The target is the RNA polymerase sigma-70 region 4 domain-containing protein of Solibaculum mannosilyticum.

Target sequence: MTAKEYLSRYLVAKREIDILLDQRQQLWEMMTKVTPTLQADRVQGGKPGKTEEIRAMYSDLENEIFERYKKMADLMLEVKHAIYGVQNDAQRRVLEYRYINGMTFEKIAVKTDYSWRQVCRIHGKALQKIKMS

Starting nanobody binder, numbered sequentially along the chain: QVQLQESGGGLVQAGGSLRLSCTASGRTFIINTMGWFRQAPGKEREFVATVGWRGGNIDYADSVKGRFTISRDNAKNTVYLQMNSLKPEDTAVYYCAADLDNSGGRVEEYIYWGQGTQVTVSS

Co-folded model of the target and the binder:
């Protein structure tokens, strides 16, 4: 695993959660398009109706999102710990903007008033200082 | 969490053609941009072609425009580089790369890299 891959694990976890949140929103919209006065109208004692199946999918998805948030929090702490081990202030700031805040190198250049080339150079040196554990 | 495997490299005569393939495995649903980069001996790795999500946002290096075509098959998690009218200057190790964002030809943005496949164009 490269240092870049190691540090990106928090951003990856955030992307996974964003995808699941979009799926949850879609299921919520499906659930709420049934009028509230018909919510109690479902088959009992037999096979679940479509509304009950959608509610079960929504509940399962909420549980998965919750578990993913817990893992993301652990990854954030691991990645921040590795970044804070970098002694040079400019190098540490570039890593935080990139791997914690999720900024592109173009955005980091604007934020820091460095050229894009300088940001890439600082980033490359910063990666050499990362201790993965 | 994402692995990239290139294939299709080899030796070809000038004016010939090759098709490179790169298959992504692992957590491939997080990938937005995929592309090809190349590195000749003694040179820095350079942009060749990139393609975004759903096969749009295609970009090419000026040196390969009109000769190379990038395409993407999301069902197979595979990106292709069709290389036509090959020149000795195209000789390099070709690398597949992938990123979470729309990174274009910016080498430094790319997180995931393949092992590379050698392309040699003889005169």
């Amino acid at each position: 695993m490269t240092a870049k891959e190691y540090l990106s694990r928090y951003l990856v976890a955030k992307r996974e959660i964003d995808i699941l949140l979009d799926q949850r929103q879609q299921l919520w919209e499906m659930m709420t398009k049934v009028t509230p006065t018909l919510q109690a109208d479902r088959v009992q004692g037999g096979k679940p109706g479509k509304t009950e199946e959608i509610r079960a999918m929504y509940s399962d998805l909420e549980n998965e999102i919750f578990e993913r948030y817990k893992k993301m929090a652990d990854l954030m702490l691991e990645v921040k710990h590795a970044i804070y081990g970098v002694q040079n202030d400019a190098q540490r700031r570039v890593l935080e903007y990139r791997y914690i805040n999720g900024m592109t190198f173009e955005k980091i250049a604007v934020k820091t008033d460095y050229s894009w080339r300088q940001v890439c150079r600082i980033h490359g040196k910063a990666l050499q200082k990362i201790k993965m554990s | 969490q994402v692995q990239l495997q290139e294939s299709g490299g080899g030796l070809v005569q000038a004016g010939g053609s090759l098709r490179l393939s790169c298959t992504a495995s692992g957590r491939t649903f997080i990938i937005n941009t995929m592309g090809w980069f190349r590195q000749a001996p003694g040179k820095e790795r350079e942009f060749v072609a990139t393609v975004g999500w759903r096969g749009g946002n295609i970009d090419y290096a000026d040196s390969v425009k009109g000769r190379f075509t990038i395409s993407r098959d999301n069902a197979k998690n595979t990106v292709y580089l069709q290389m036509n009218s090959l020149k000795p200057e195209d000789t390099a190790v070709y690398y597949c790369a992938a990123d979470l964002d729309n990174s274009g030809g910016r080498v430094e943005e790319y997180i995931y890299w393949g092992q590379g496949t050698q392309v040699t164009v003889s005169s």

All structures and effects on binding described here are computed predictions rather than measurements.

With D101G and Y110R, both in CDR3, the predicted hold of the binder on the target loosens greatly. In the parent, the best design so far, Asp101 forms a salt bridge with target Arg15, and the backbone of Tyr110 hydrogen-bonds to target Lys4. The mutant cannot be placed reliably on the target, and the two edits cannot be judged separately.

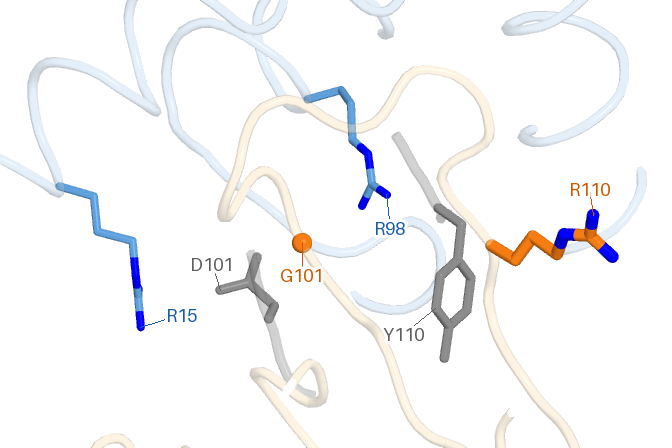
D101G and Y110R near target Arg15 and Arg98, with old side chains in gray, new ones in orange and target residues in blue. Each close-up shows one of several predicted models, with close polar atoms joined by dashes; only those that persist from model to model count as bonds in the text.

When R27Y is introduced into CDR1, the modelled complex is weaker. Binder Arg27 packs against target Glu16 and pairs with its charge, although it also lies near the like-charged target Arg68. The mutant's position is uncertain, but a bulky, neutral ring may be a poor partner for Glu16.

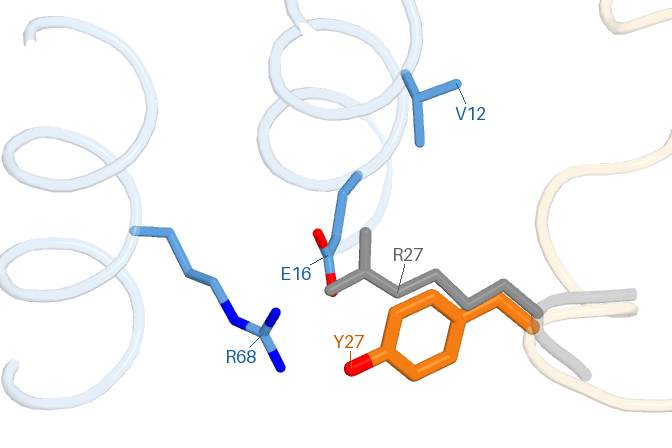
R27Y with target Val12, Glu16 and Arg68.

For E109L, in CDR3, binding is predicted to worsen sharply. Binder Glu109 makes a salt bridge and a backbone hydrogen bond with target Arg98, and it both rests against target Phe105 and hydrogen-bonds to that residue's backbone. Leucine offers neither charge nor side-chain hydrogen bonding, which probably explains why no dependable arrangement emerges.

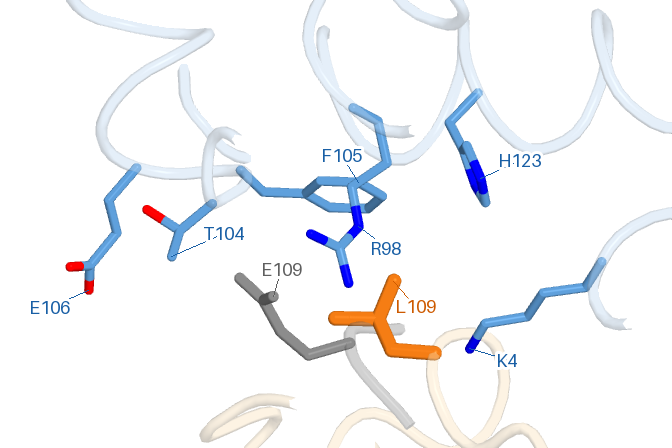
E109L with target Arg98, Thr104 and Phe105.

With N32Y, in CDR1, the computed hold tightens. Binder Asn32 has no consistent contact, and the tyrosine only grazes target Val12, but its neighbours rearrange. Binder Ile31 now packs against target Arg15 and hydrogen-bonds to it through the backbone, Ile30 trades target Val12 for Ile19, and Phe29 leaves target Glu16 and Ile19. The benefit therefore seems indirect, arising from how the loop sits on the target helix. This mutant becomes the parent.

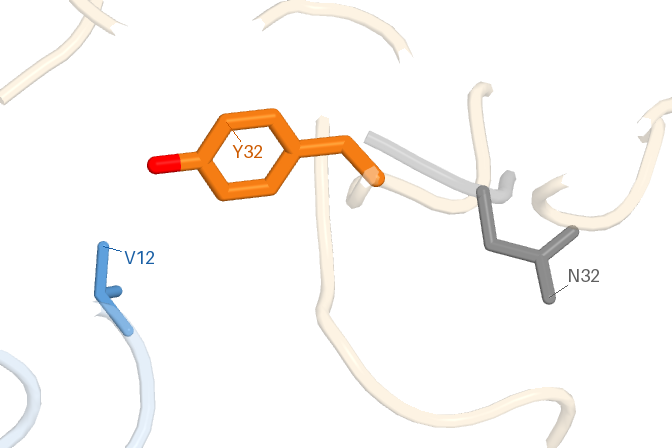
N32Y beside target Val12.

When D101G and E109W are introduced, the predicted complex is much weaker. In this parent, Asp101 pairs with target Arg98 and touches Thr104, whereas glycine makes no lasting contact. Tryptophan lies against target Phe105 and Glu106 but keeps none of the polar bonds of binder Glu109, and binder Glu108 leaves target Cys120. Depriving Arg98 of two acidic partners at once is a plausible cause.

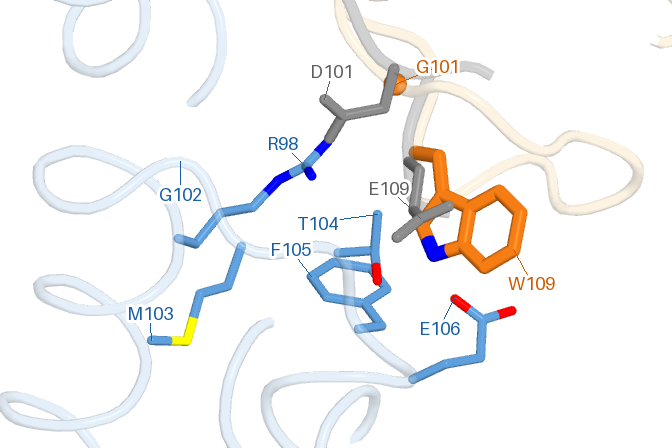
D101G and E109W with target Arg98, Thr104, Phe105 and Glu106.

For R54N in CDR2 together with L100M in CDR3, predicted binding worsens greatly. Binder Arg54 forms a salt bridge with target Asp22, while Leu100 nestles against target Leu11, Val12 and Arg15, with a backbone hydrogen bond to the last. The mutant has no trustworthy placement, and either the lost charge or the exchange of branched leucine for flexible methionine could be responsible.

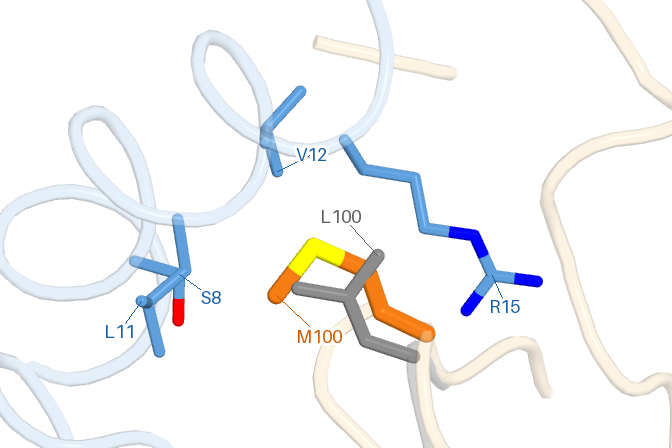
L100M with target Ser8, Leu11, Val12 and Arg15.

With E109W alone, the modelled hold loosens. The large ring reaches target Phe105, Trp116 and Cys120, but the glutamate's polar bonds vanish, as does a salt bridge between binder Asp99 and target Arg98. Hydrophobic contact apparently cannot replace them. The penalty is milder than when D101G accompanies this edit, suggesting that Asp101 helps in this setting.

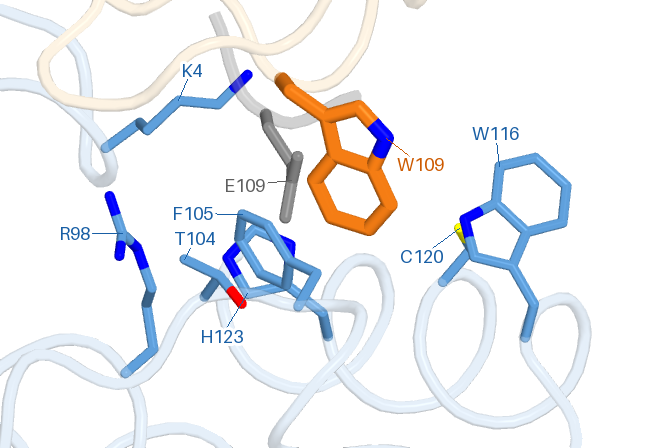
E109W with target Arg98, Phe105, Trp116 and Cys120.

When I111L is introduced into CDR3, the computed complex is far weaker. Binder Ile111 packs against target Glu5 and Ser8, whereas leucine meets Lys4 and Glu5, and binder Ser103 gains contact with target Thr104. Isoleucine's branch near the backbone may fit this helix better, though such modest contact changes hardly explain so large a loss.

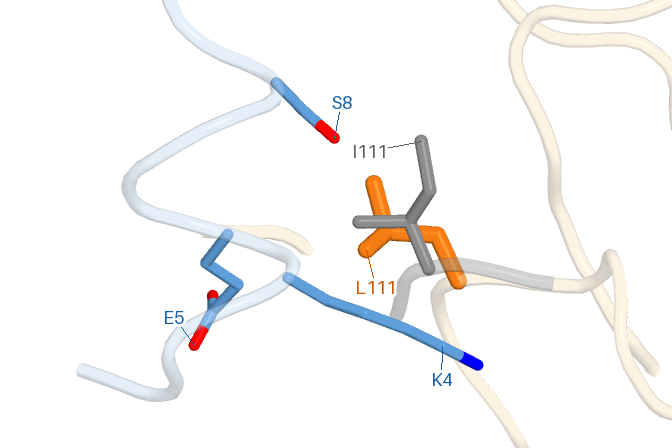
I111L with target Lys4, Glu5 and Ser8.

For I31W in CDR1 combined with D101L, binding is expected to worsen markedly. The parent's Ile31 sits against target Arg15 and Ile19, its backbone bonded to Arg15, and Asp101 engages target Arg98 and Thr104. Tryptophan may crowd the first site and leucine removes the charge at the second, but with no reliable placement neither explanation can be confirmed.

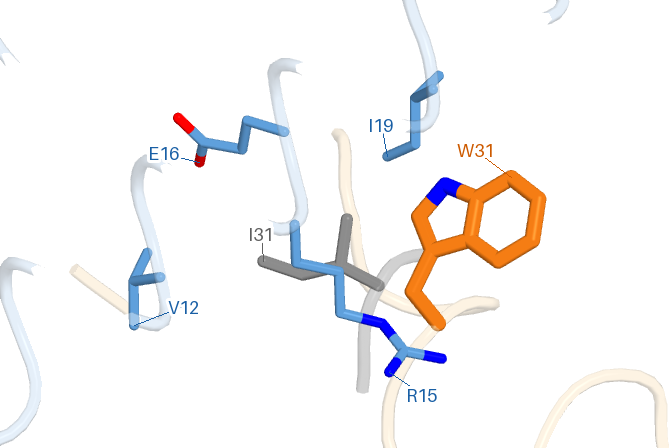
I31W with target Val12, Arg15, Glu16 and Ile19.

With E109D and Y110I, the predicted hold loosens. Binder Ile110 preserves the backbone hydrogen bond to target Lys4. Binder Asp109 keeps the salt bridge with target Arg98 but loses the other interactions with Arg98 and Phe105. Aspartate is one carbon shorter than glutamate, so reach may matter as well as charge, although Y110I could also contribute.

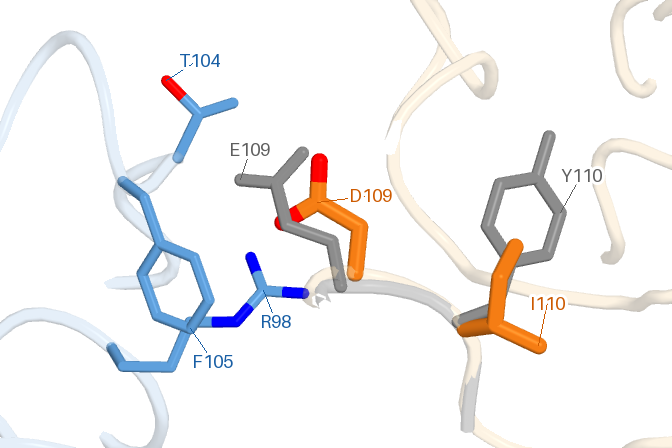
E109D and Y110I near target Arg98, Thr104 and Phe105.

When Y32G and Y110I are introduced, the modelled complex is much weaker, and its geometry is uncertain. The parent's Tyr32 only brushes target Val12, and Tyr110 binds target Lys4 through its backbone. Glycine might leave CDR1 too flexible, but its effect cannot be separated from that of Y110I.

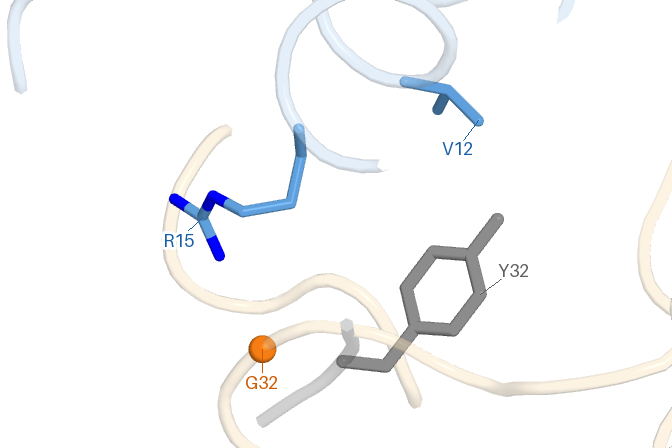
Y32G, laid onto the parent's pose, with target Val12 and Arg15.

For R27N paired with D101G, predicted binding improves. Binder Asn27 makes only faint contact with target Glu16, giving up the arginine's salt bridge but also its proximity to the positive target Arg68. Binder Gly101 gives up target Arg98 and Thr104 and just reaches Arg15, while binder Ile111 gains target Lys4. Relief of repulsion or a more adaptable CDR3 may outweigh the two lost salt bridges, though neither edit can be credited alone. Both pass into the new parent.

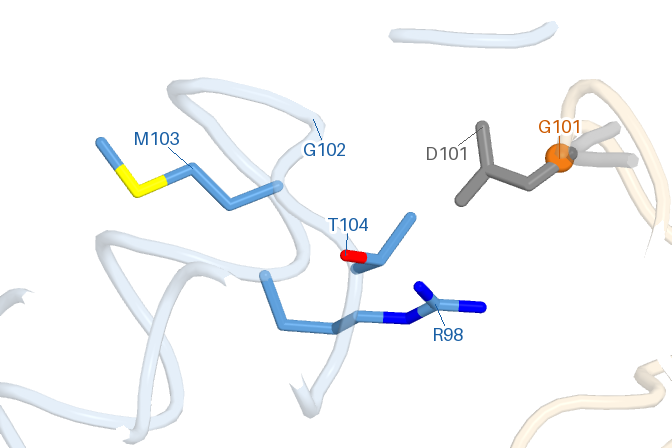
D101G with target Arg98, Gly102, Met103 and Thr104.

With T28M and Y32I, both in CDR1, the computed hold loosens. Methionine loses the hydrogen bond and packing of binder Thr28 with target Glu16, and isoleucine lies against target Arg15 instead of grazing Val12. The binder shifts, bringing its Phe29, Ile30 and Trp53 onto target Val12, Glu16 and Ile19, respectively. Meanwhile, binder Ile31 releases target Arg15 and Leu100 leaves target Leu11. The new contacts seem a poor exchange, whichever edit drives the shift.

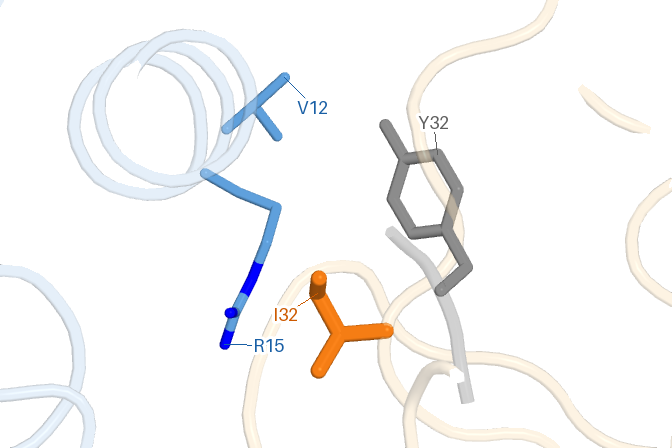
Y32I with target Val12 and Arg15.

When R106S and Y112F are introduced into CDR3, the predicted complex is tighter. Binder Ser106 retains the arginine's contact with target Trp116 without its salt bridge to target Glu106. Binder Phe112 packs against target Glu5 as tyrosine does, so the hydroxyl appears dispensable. Farther away, binder Asn27 gains a hydrogen bond to target Glu16. These contacts do not clearly account for the improvement, and both edits are carried forward.

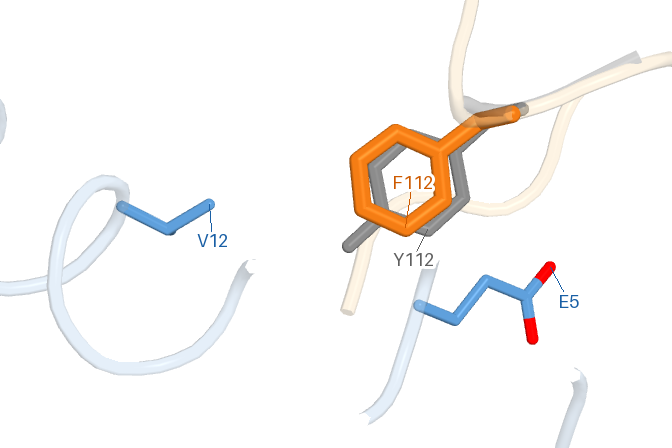
Y112F with target Glu5 and Val12.

For E109W on this new parent, binding is predicted to worsen greatly. Tryptophan keeps the backbone hydrogen bond to target Arg98 and the packing against Phe105, yet loses the salt bridge and the bond to the Phe105 backbone. This points to the carboxylate of binder Glu109 as the feature that matters.

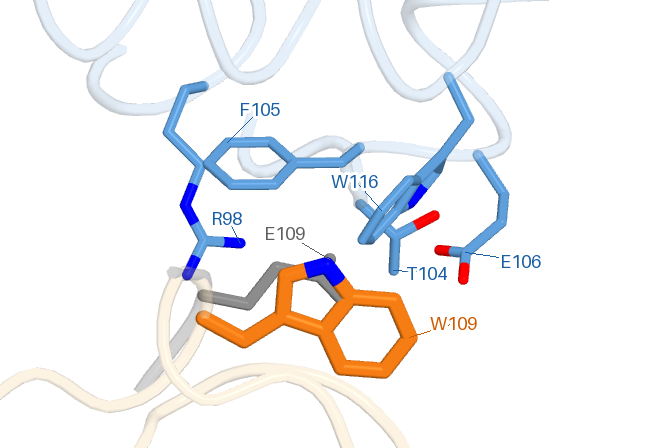
E109W with target Arg98, Thr104, Phe105 and Trp116.

With G105P and E109W, both in CDR3, the modelled hold loosens greatly. Neither glycine nor proline at binder position 105 makes persistent contact. Tryptophan spreads over target Thr104, Phe105 and Trp116 and keeps its backbone bond to Arg98, but the carboxylate is again missing. E109W alone causes a large loss, so any effect of the rigid proline is unclear.

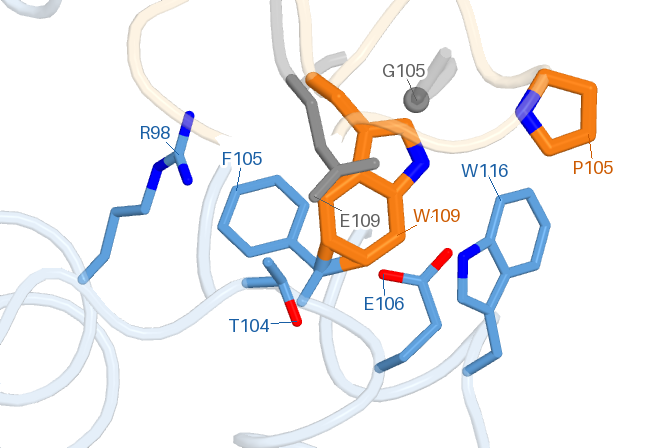
G105P and E109W with target Arg98, Thr104, Phe105 and Trp116.

The best design carries R27N, N32Y, D101G, R106S and Y112F. It is predicted to bind far better than the starting nanobody, with a confidently modelled interface.

Final sequence: QVQLQESGGGLVQAGGSLRLSCTASGNTFIIYTMGWFRQAPGKEREFVATVGWRGGNIDYADSVKGRFTISRDNAKNTVYLQMNSLKPEDTAVYYCAADLGNSGGSVEEYIFWGQGTQVTVSS

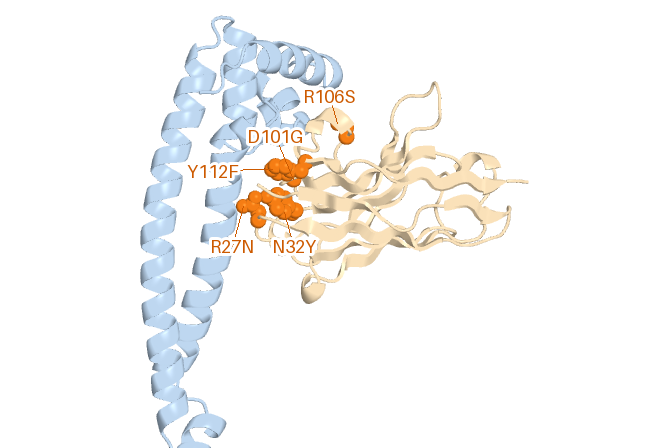
The final complex, with the target in pale blue, the binder in pale orange and side chains that differ from the start as orange spheres.

Against this target, the predictions most clearly favor glutamate at binder position 109, charged and long enough to engage both target Arg98 and the Phe105 backbone, with binder Asp99 as a second partner for Arg98. They also favor isoleucine at binder position 111, against target Lys4, Glu5 and Ser8, and tyrosine at 32, apparently to seat CDR1. Less directly, they support keeping the binder's aliphatic Ile31 and Leu100 around target Arg15, its Arg54 opposite target Asp22, and its backbone bonds from positions 108 and 110 to target Lys4. Small polar residues at binder positions 27 and 106, glycine at 101 and phenylalanine at 112 are favored only in the combinations tried, which suggests that not every salt bridge is needed. The predictions argue against hydrophobic residues at 109, leucine at 111 and tyrosine at 27.